Fitting a minibinder to a fungal methyltransferase domain

A helix rich in phenylalanine presents a greasy surface, while the loops and helices beside it offer backbone carbonyls, glutamines and glutamates. A binder at such a site has to cover the aromatic rings without depriving the polar groups of hydrogen-bond partners. That is the problem posed by this target, a methyltransferase type 11 domain-containing protein from Dikarya.

The target sequence: MELFLFVHFFFSLYPPTYTNFPNMTTFSKTNFKSLNYNSFRPHYPPSFYKILADYVTKVESPLPINLPIDKTIDLGCGTGVATYPLLNISTNVIGVDLSSKMIETANSLIEKNLQTLGINNPTSTSRIKFITGSVEEFVKQQQQNKDHSVASTLEPNSIDLITAAQCIHWFQDYNSFFQNCHQLLKNDTGVLAYFFYNDPKIVEFSGPAREDIPKEEILKLSYQVYNKYVYDDDNYIGQYWEQPGRNILKHFCQQVNEKIPRDLYTDIVINTFKPSIEKNNSGNTSIANEEVDLDLKKIGISIQDYIDYISTYSGFHNYKEVTGNDDLLTNEFVKEVIEVTGWDLAKTKIDLVWNTGYTFIRKRKST

The starting minibinder, 75 residues long: MKFSDKQISEAIEIIWDAKQAFSRETFRSRLRMFLKALNRKLGLGKEKEVDDFVERMMASKNKEEMKKVFVEFLS

Computed backbone of the complex, before any changes:
């Protein structure tokens, strides 16, 4: 065992915003190339981006804001999957990620992705770019000997929209984050939007199943097994999540929402959505004023596809490193799922719907 | 015995830098996972002591204190 590489696996300075996307560790590298990573993850649909655009443009002002807006920064962009739809809202989009490898990939794909979107004129490649950097370094502008921060290269009060898809729960210093975003956002109209999903729920199935109990009870039992393995039983994945970030995400980023400086931001919209099967017992203390379904779903997938999705969890990767049990999901978990549901691994099809949420906030107007 | 003094010092450099860069909760979480995994891989038999070593490494005031605690964990 190489001690240096082992230490680096646990203590890389900043985890990527695709939190299930590993740092390149030698002992889990080939297993993590489980090639279903992007194919199993839900993508935010056009209807979500319409909700975002509507919020951005609905400013009570004598001068209306029309689309497209001028400049958007997408934090934690990865390879840009959630970044490109922002071109329908914004003339210019900058993706920022800590991973120089992700950024290299993102930049290599610009021409192809723009072509797929039908944006082919000679200046189109200037509308989007990807930069290595972090939000936490915004206060380090003006360093003479180093250029470590995207914020150090941007004018204050210049950005119409800052987005963070699936990443805010990993940030280390929310006070600095909110202040740095406030410095960059346009006066009176600038928007910060963060959005996320957490646990999938199986809301429907077809094929073989137990016949001695109602369908609703079968679905409930499947979710109890999920909770046992993913959260509740200390022998399984639950204690191996990176914290506090996973708990923040599980609680719809309430802990982040509570830190919004109300003297700097206003017009706060908080959305939480849970599928009806989960019955809202959610003393989960989210201060939501919206319950809009973001339509994050996968319909008619196999139980193996469900297992493959869970296998991308960073908590499962940590579990494997600590316990050496690589077969938890393909052995114990699937056996217990089948036992309580009567499902057939080869024949049963399921529908997944994710818990989702967002928080939209606006830079407070000057008085 | 299993690792040289240089290897241990290089490891401590990384761990110490992480302690300065991460929130207290994040660092504790990662340190706990690291020590548990290291205990298993090396067969140290310290399953019940891990949380004590986590708090002692958290409480270290400098790299040298942290290194002493880590060397004790490894022994």
């Amino acid at each position: 065992m190489e001690l240096f590489l082992f230490v680096h696996f646990f203590f890389s300075l900043y985890p990527p915003t695709y939190t299930n996307f590993p740092n390149m560790t030698t002992f889990s590298k080939t297993n993590f190339k489980s090639l279903n990573y992007n194919s199993f993850r839900p993508h935010y649909p056009p209807s979500f981006y319409k909700i975002l655009a509507d919020y951005v443009t609905k400013v009570e002002s004598p001068l209306p804001i029309n689309l497209p807006i001028d400049k958007t920064i997408d934090l934690g962009c990865g390879t840009g999957v959630a970044t490109y739809p922002l071109l329908n809202i914004s003339t210019n989009v900058i993706g920022v990620d800590l991973s120089s490898k992700m950024i290299e990939t993102a930049n290599s794909l610009i021409e192809k992705n723009l072509q797929t979107l039908g944006i082919n004129n000679p200046t189109s490649t200037s509308r989007i770019k990807f930069i290595t950097g972090s939000v936490e370094e915004f206060v380090k502008q003006q360093q003479q000997n180093k250029d470590h921060s995207v914020a150090s290269t941007l004018e204050p009060n210049s950005i119409d929209l800052i987005t963070a898809a699936q990443c805010i729960h990993w940030f280390q210093d929310y006070n600095s984050f909110f202040q740095n975003c406030h410095q960059l956002l346009k006066n009176d109209t600038g928007v910060l939007a963060y959005f996320f999903y957490n646990d999938p729920k199986i809301v429907e199935f077809s094929g073989p199943a137990r016949e001695d109990i109602p369908k609703e009870e079968i679905l409930k039992l499947s979710y109890q097994v999920y909770n046992k393995y993913v959260y509740d039983d200390d022998n399984y994945i639950g204690q191996y999540w990176e914290q506090p970030g996973r708990n923040i995400l599980k609680h719809f980023c309430q802990q982040v929402n509570e830190k919004i400086p109300r003297d700097l931001y206003t017009d706060i919209v908080i959305n939480t959505f849970k599928p009806s099967i989960e019955k809202n017992n959610s003393g989960n203390t989210s201060i939501a004023n919206e319950e809009v379904d973001l339509d994050l779903k996968k319909i008619g997938i196999s139980i193996q596809d469900y297992i493959d999705y869970i296998s991308t969890y960073s908590g499962f990767h940590n579990y494997k490193e600590v316990t050496g049990n690589d077969d938890l999901l393909t052995n114990e978990f699937v056996k217990e799922v089948i036992e309580v549901t009567g499902w057939d691994l080869a024949k049963t099809k399921i529908d997944l719907v994710w818990n989702t949420g967002y928080t939209f906030i606006r830079k407070r107007k000057s008085t | 015995m299993k690792f040289s003094d240089k290897q241990i010092s290089e490891a401590i450099e990384i761990i110490w830098d992480a302690k300065q860069a991460f929130s207290r909760e994040t660092f504790r979480s990662r340190l706990r996972m690291f020590l548990k995994a290291l205990n298993r891989k090396l067969g140290l038999g310290k399953e019940k002591e891990v949380d004590d070593f986590v708090e002692r490494m958290m409480a270290s005031k400098n790299k040298e204190e942290m290194k002493k605690v880590f060397v004790e964990f490894l022994s």

Every structure and binding outcome here is a computed prediction, untested by experiment.

The binder's first helix lies against the target's N-terminal helix, from Leu3 to Phe11. Its second helix spans that aromatic surface and the more polar regions around target Gln172, Glu242 and Glu321. Each candidate makes one mutation in the template, meaning the best design so far.

Candidate 1. In this model, asparagine in place of Ser29 appears to leave the binder no better or worse at binding the target. Both side chains reach from the second helix to rest against target Gln243 and hydrogen-bond to its backbone. Binder Lys36 picks up a contact with target Tyr240, to no evident benefit. Either small polar residue seems able to do the job, and the template keeps serine.

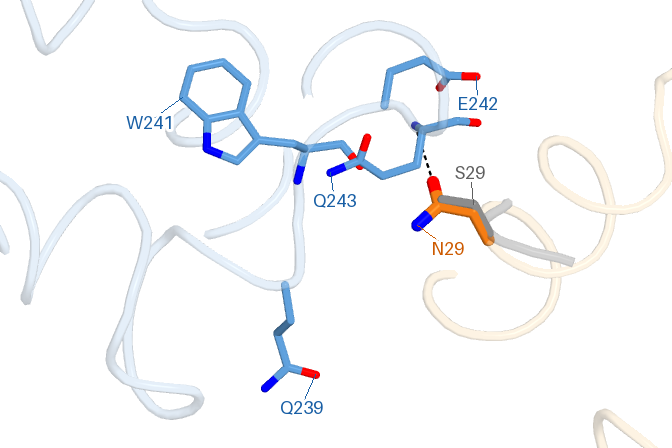
Asparagine (orange) in place of binder Ser29 (gray), with target Gln239, Trp241, Glu242 and Gln243 in blue. Throughout, dashed lines are the polar contacts of just the one model drawn; the description keeps to bonds found in a majority of the models.

Candidate 2. Consider phenylalanine in place of Leu31, which is predicted to worsen binding. The leucine, on the second helix, sits against target Phe11. The new ring cannot be placed reliably, so its contacts offer no explanation. It may simply be too bulky for the space. Leucine stays.

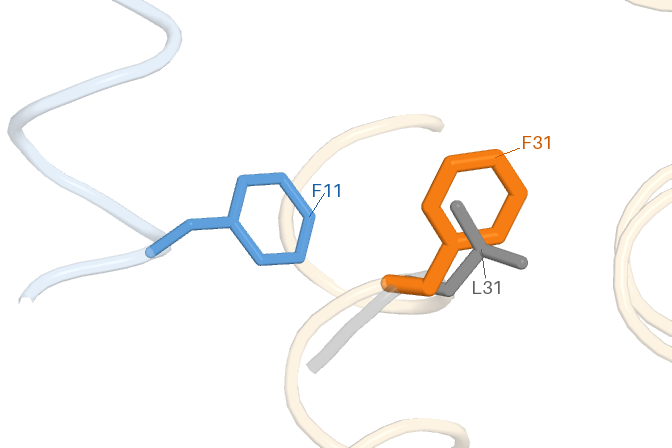
Phenylalanine in place of binder Leu31, with target Phe11.

Candidate 3. Assuming the binder acquires valine in place of Ala18, the complex is expected to be far more stable. This first-helix position touches target Phe11 before and after, but valine's extra methyl groups probably cover the ring more fully and exclude more water. Binder Thr26 and Arg30 also gain packing against target Glu242. This candidate becomes the template.

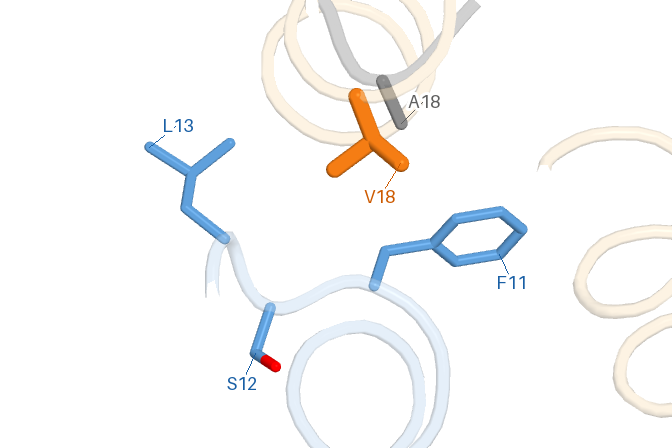
Valine in place of binder Ala18, with target Phe11, Ser12 and Leu13.

Candidate 4. Introduced into the binder, leucine in place of Met33 improves the predicted affinity. From the middle of the second helix, it keeps methionine's contacts with target Phe10, Tyr240 and Asn318 and adds Glu242. Nearby, binder Arg30 gives up its salt bridge to target Glu242 and its hydrogen bond to the Tyr14 backbone, gaining bonds to the backbone of Phe10 and Leu13. The benefit may come from that rearrangement, or from leucine having less flexibility to lose on binding. Leu33 joins Val18 in the template.

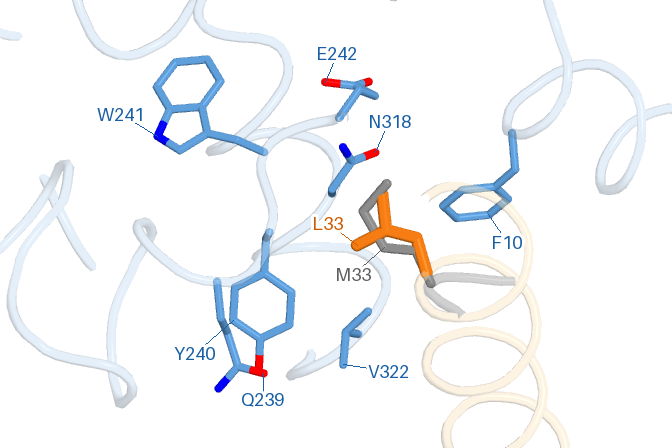
Leucine in place of binder Met33, among target residues including Phe10, Tyr240, Glu242 and Asn318.

Candidate 5. With serine in place of Arg30, the modelled binder appears far worse at binding the target. Arginine extends from the second helix, lies along target Phe11 and Glu242, and hydrogen-bonds to the backbone of Phe10, Ser12 and Leu13. Serine touches Phe11 and Tyr14 but makes none of those bonds, presumably for lack of reach. Binder Phe27 and Leu31 also lose contact with target Phe11, suggesting that arginine helps seat its neighbours. The template keeps Arg30.

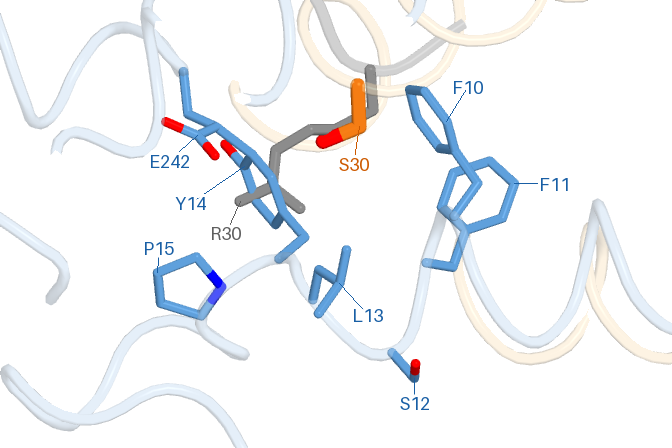
Serine in place of binder Arg30, with target Phe10 through Pro15 and Glu242.

Candidate 6. Take isoleucine in place of Leu31, which improves binding in the prediction. Both isomers lean on target Phe11, and the contacts alone do not explain the gain. Given the result with phenylalanine, a plausible reading is that this position suits a medium-sized aliphatic group, with branching near the backbone giving a closer fit. Ile31 is carried forward.

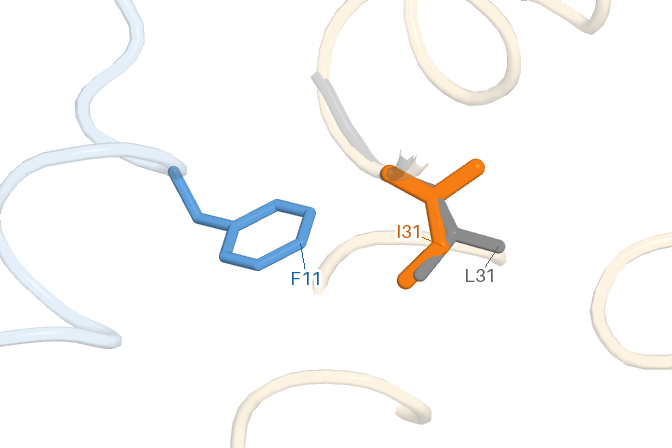
Isoleucine in place of binder Leu31, with target Phe11.

Candidate 7. If the binder takes valine in place of Phe34, the complex is predicted to be less stable. The large ring on the second helix spans target Phe6, Val7, Phe10 and Phe11, whereas valine reaches only Phe10 and Phe11. On the first helix, binder Ile14 loses target Val7 and binder Ile15 loses target Phe11. The smaller residue probably leaves the hydrophobic centre underfilled, and Phe34 remains.

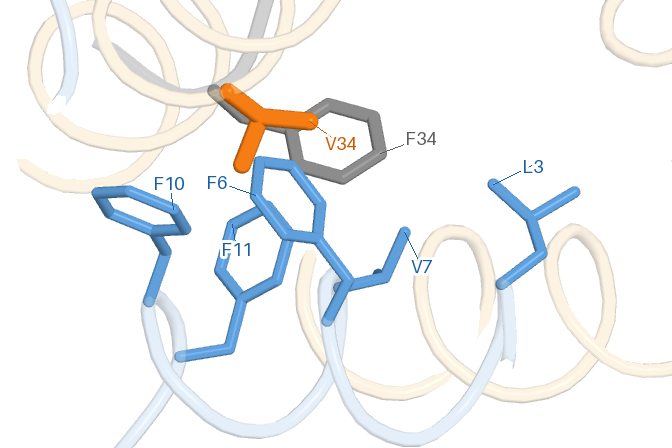
Valine in place of binder Phe34, with target Leu3, Phe6, Val7, Phe10 and Phe11.

Candidate 8. Introducing asparagine in place of Arg40 compromises the computed affinity. Near the end of the second helix, arginine runs along target Val322, Thr323 and Gly324 and hydrogen-bonds to the backbone of Glu321. Asparagine confines both its packing and its backbone bond to Val322. A target helix ends here, and its exposed carbonyls may favor a long, positively charged partner. The template is unchanged.

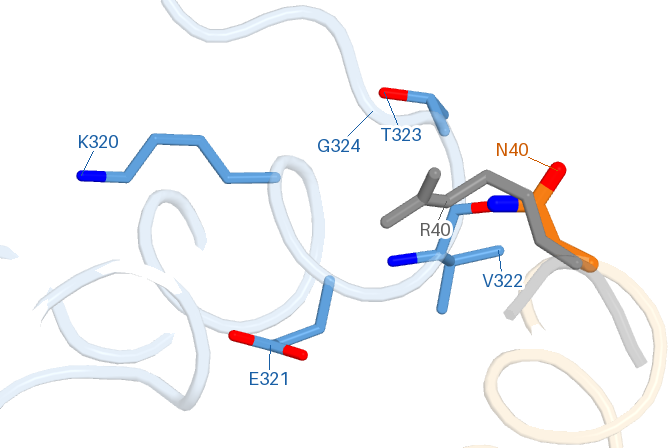
Asparagine in place of binder Arg40, with target Lys320 through Gly324.

Candidate 9. As modelled, tryptophan in place of Phe70 leaves the binder about as good at binding as before. Either ring, set on the fourth helix, meets target Leu3, and binder Phe3 gains a contact with target Met1. Extra aromatic surface seems to buy little at this edge of the interface, so Phe70 is kept.

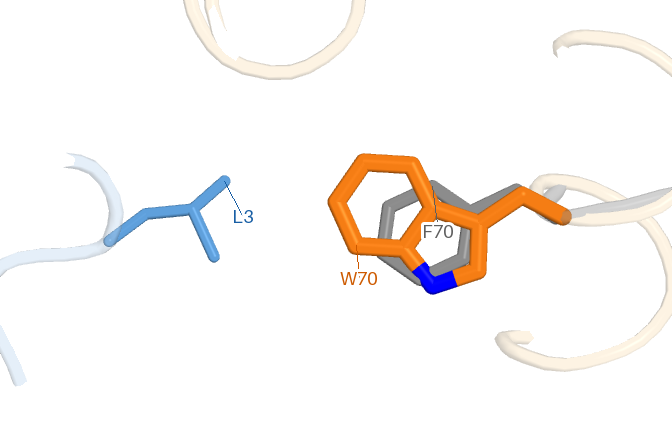
Tryptophan in place of binder Phe70, with target Leu3.

Candidate 10. Consider methionine back in place of Leu33, which worsens predicted binding. It touches the same target residues as leucine, so the difference may lie in its surroundings. Binder Arg30 trades its bond to the backbone of target Phe10 for one to Tyr14, binder Ile15 loses target Val7, and binder Arg40 loses target Gly324. New packing on target Glu242 from binder Thr26 and Ser29 apparently does not compensate. This agrees with candidate 4, and leucine stays.

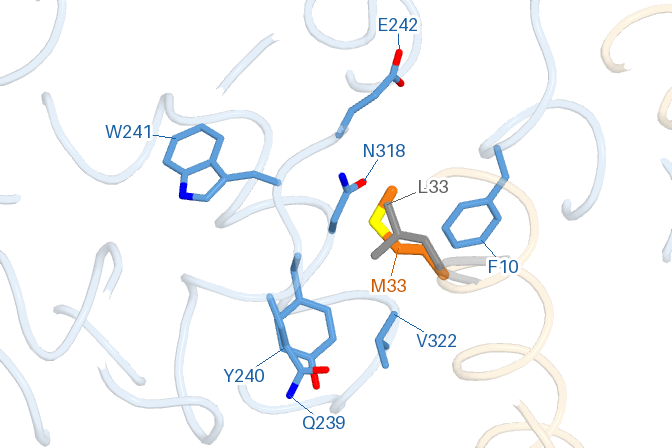
Methionine in place of binder Leu33, among target residues including Phe10, Tyr240, Glu242 and Asn318.

Candidate 11. Assuming the binder acquires leucine in place of Ile14, the complex is expected to be about as stable as before. Both residues reach from the first helix to target Phe4, Val7 and His8. Unlike position 31, this spot seems indifferent to where the side chain branches. The template retains isoleucine.

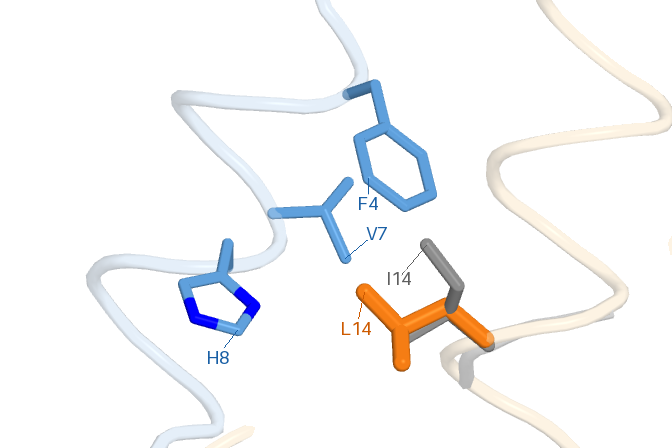
Leucine in place of binder Ile14, with target Phe4, Val7 and His8.

Candidate 12. Put into the binder, phenylalanine in place of Leu33 lowers the predicted affinity. The ring keeps target Phe10, Tyr240 and Asn318 and adds Gln239 and Trp241, but loses Glu242. Binder Ser29 stops packing against target Gln243. As with methionine, binder Ile15 loses target Val7 and binder Arg30 loses its bond to the target Phe10 backbone. Leucine's compact shape may be what lets these other residues settle, and it remains in the template.

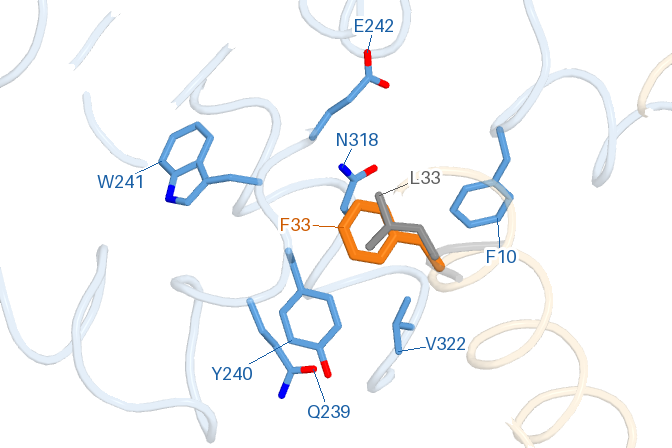
Phenylalanine in place of binder Leu33, among target residues including Phe10, Gln239, Tyr240 and Trp241.

Candidate 13. In this model, histidine in place of Arg40 appears to leave the binder worse at binding the target. Histidine preserves the packing along target Val322, Thr323 and Gly324, yet like asparagine it shifts the backbone hydrogen bond from Glu321 to Val322. It is also mostly uncharged at neutral pH. Together, the two replacements suggest that arginine's reach or charge matters beyond its packing. Arg40 stays.

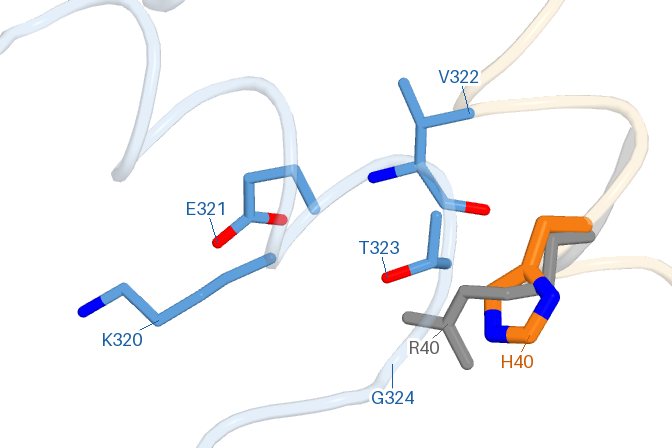
Histidine in place of binder Arg40, with target Lys320 through Gly324.

The best design overall is candidate 6, which carries valine in place of Ala18, isoleucine in place of Leu31 and leucine in place of Met33. Its interface is modelled with confidence, and it is predicted to bind far better than the starting design.

Its sequence: MKFSDKQISEAIEIIWDVKQAFSRETFRSRIRLFLKALNRKLGLGKEKEVDDFVERMMASKNKEEMKKVFVEFLS

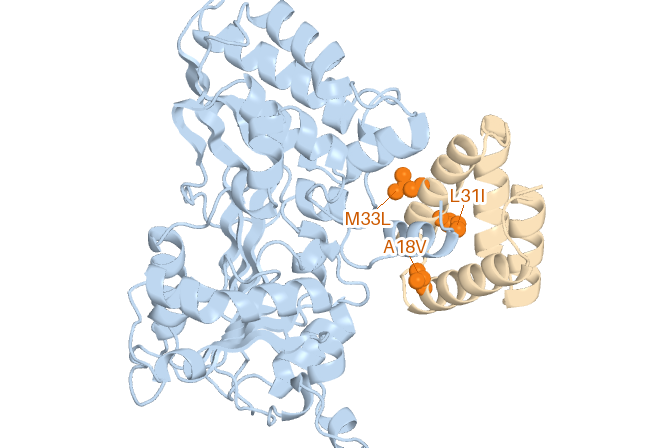
The final complex, with the target in pale blue, the binder in pale orange, and binder Val18, Ile31 and Leu33 as orange spheres.

Against this target, the predictions favor closely fitted hydrophobic side chains around its Phe10 and Phe11. On the binder, that means valine at 18, isoleucine at 31, leucine at 33 and a broad aromatic ring at 34. They also favor arginine at 30 and 40, where a long hydrogen-bond donor can reach the target's backbone. Binder positions 14, 29 and 70 tolerate the conservative mutations tried, without a clear gain.

The changes they disfavor are phenylalanine at 31 or 33, methionine at 33, shrinking Phe34 to valine, and swapping either arginine for a shorter polar residue, most of all at position 30.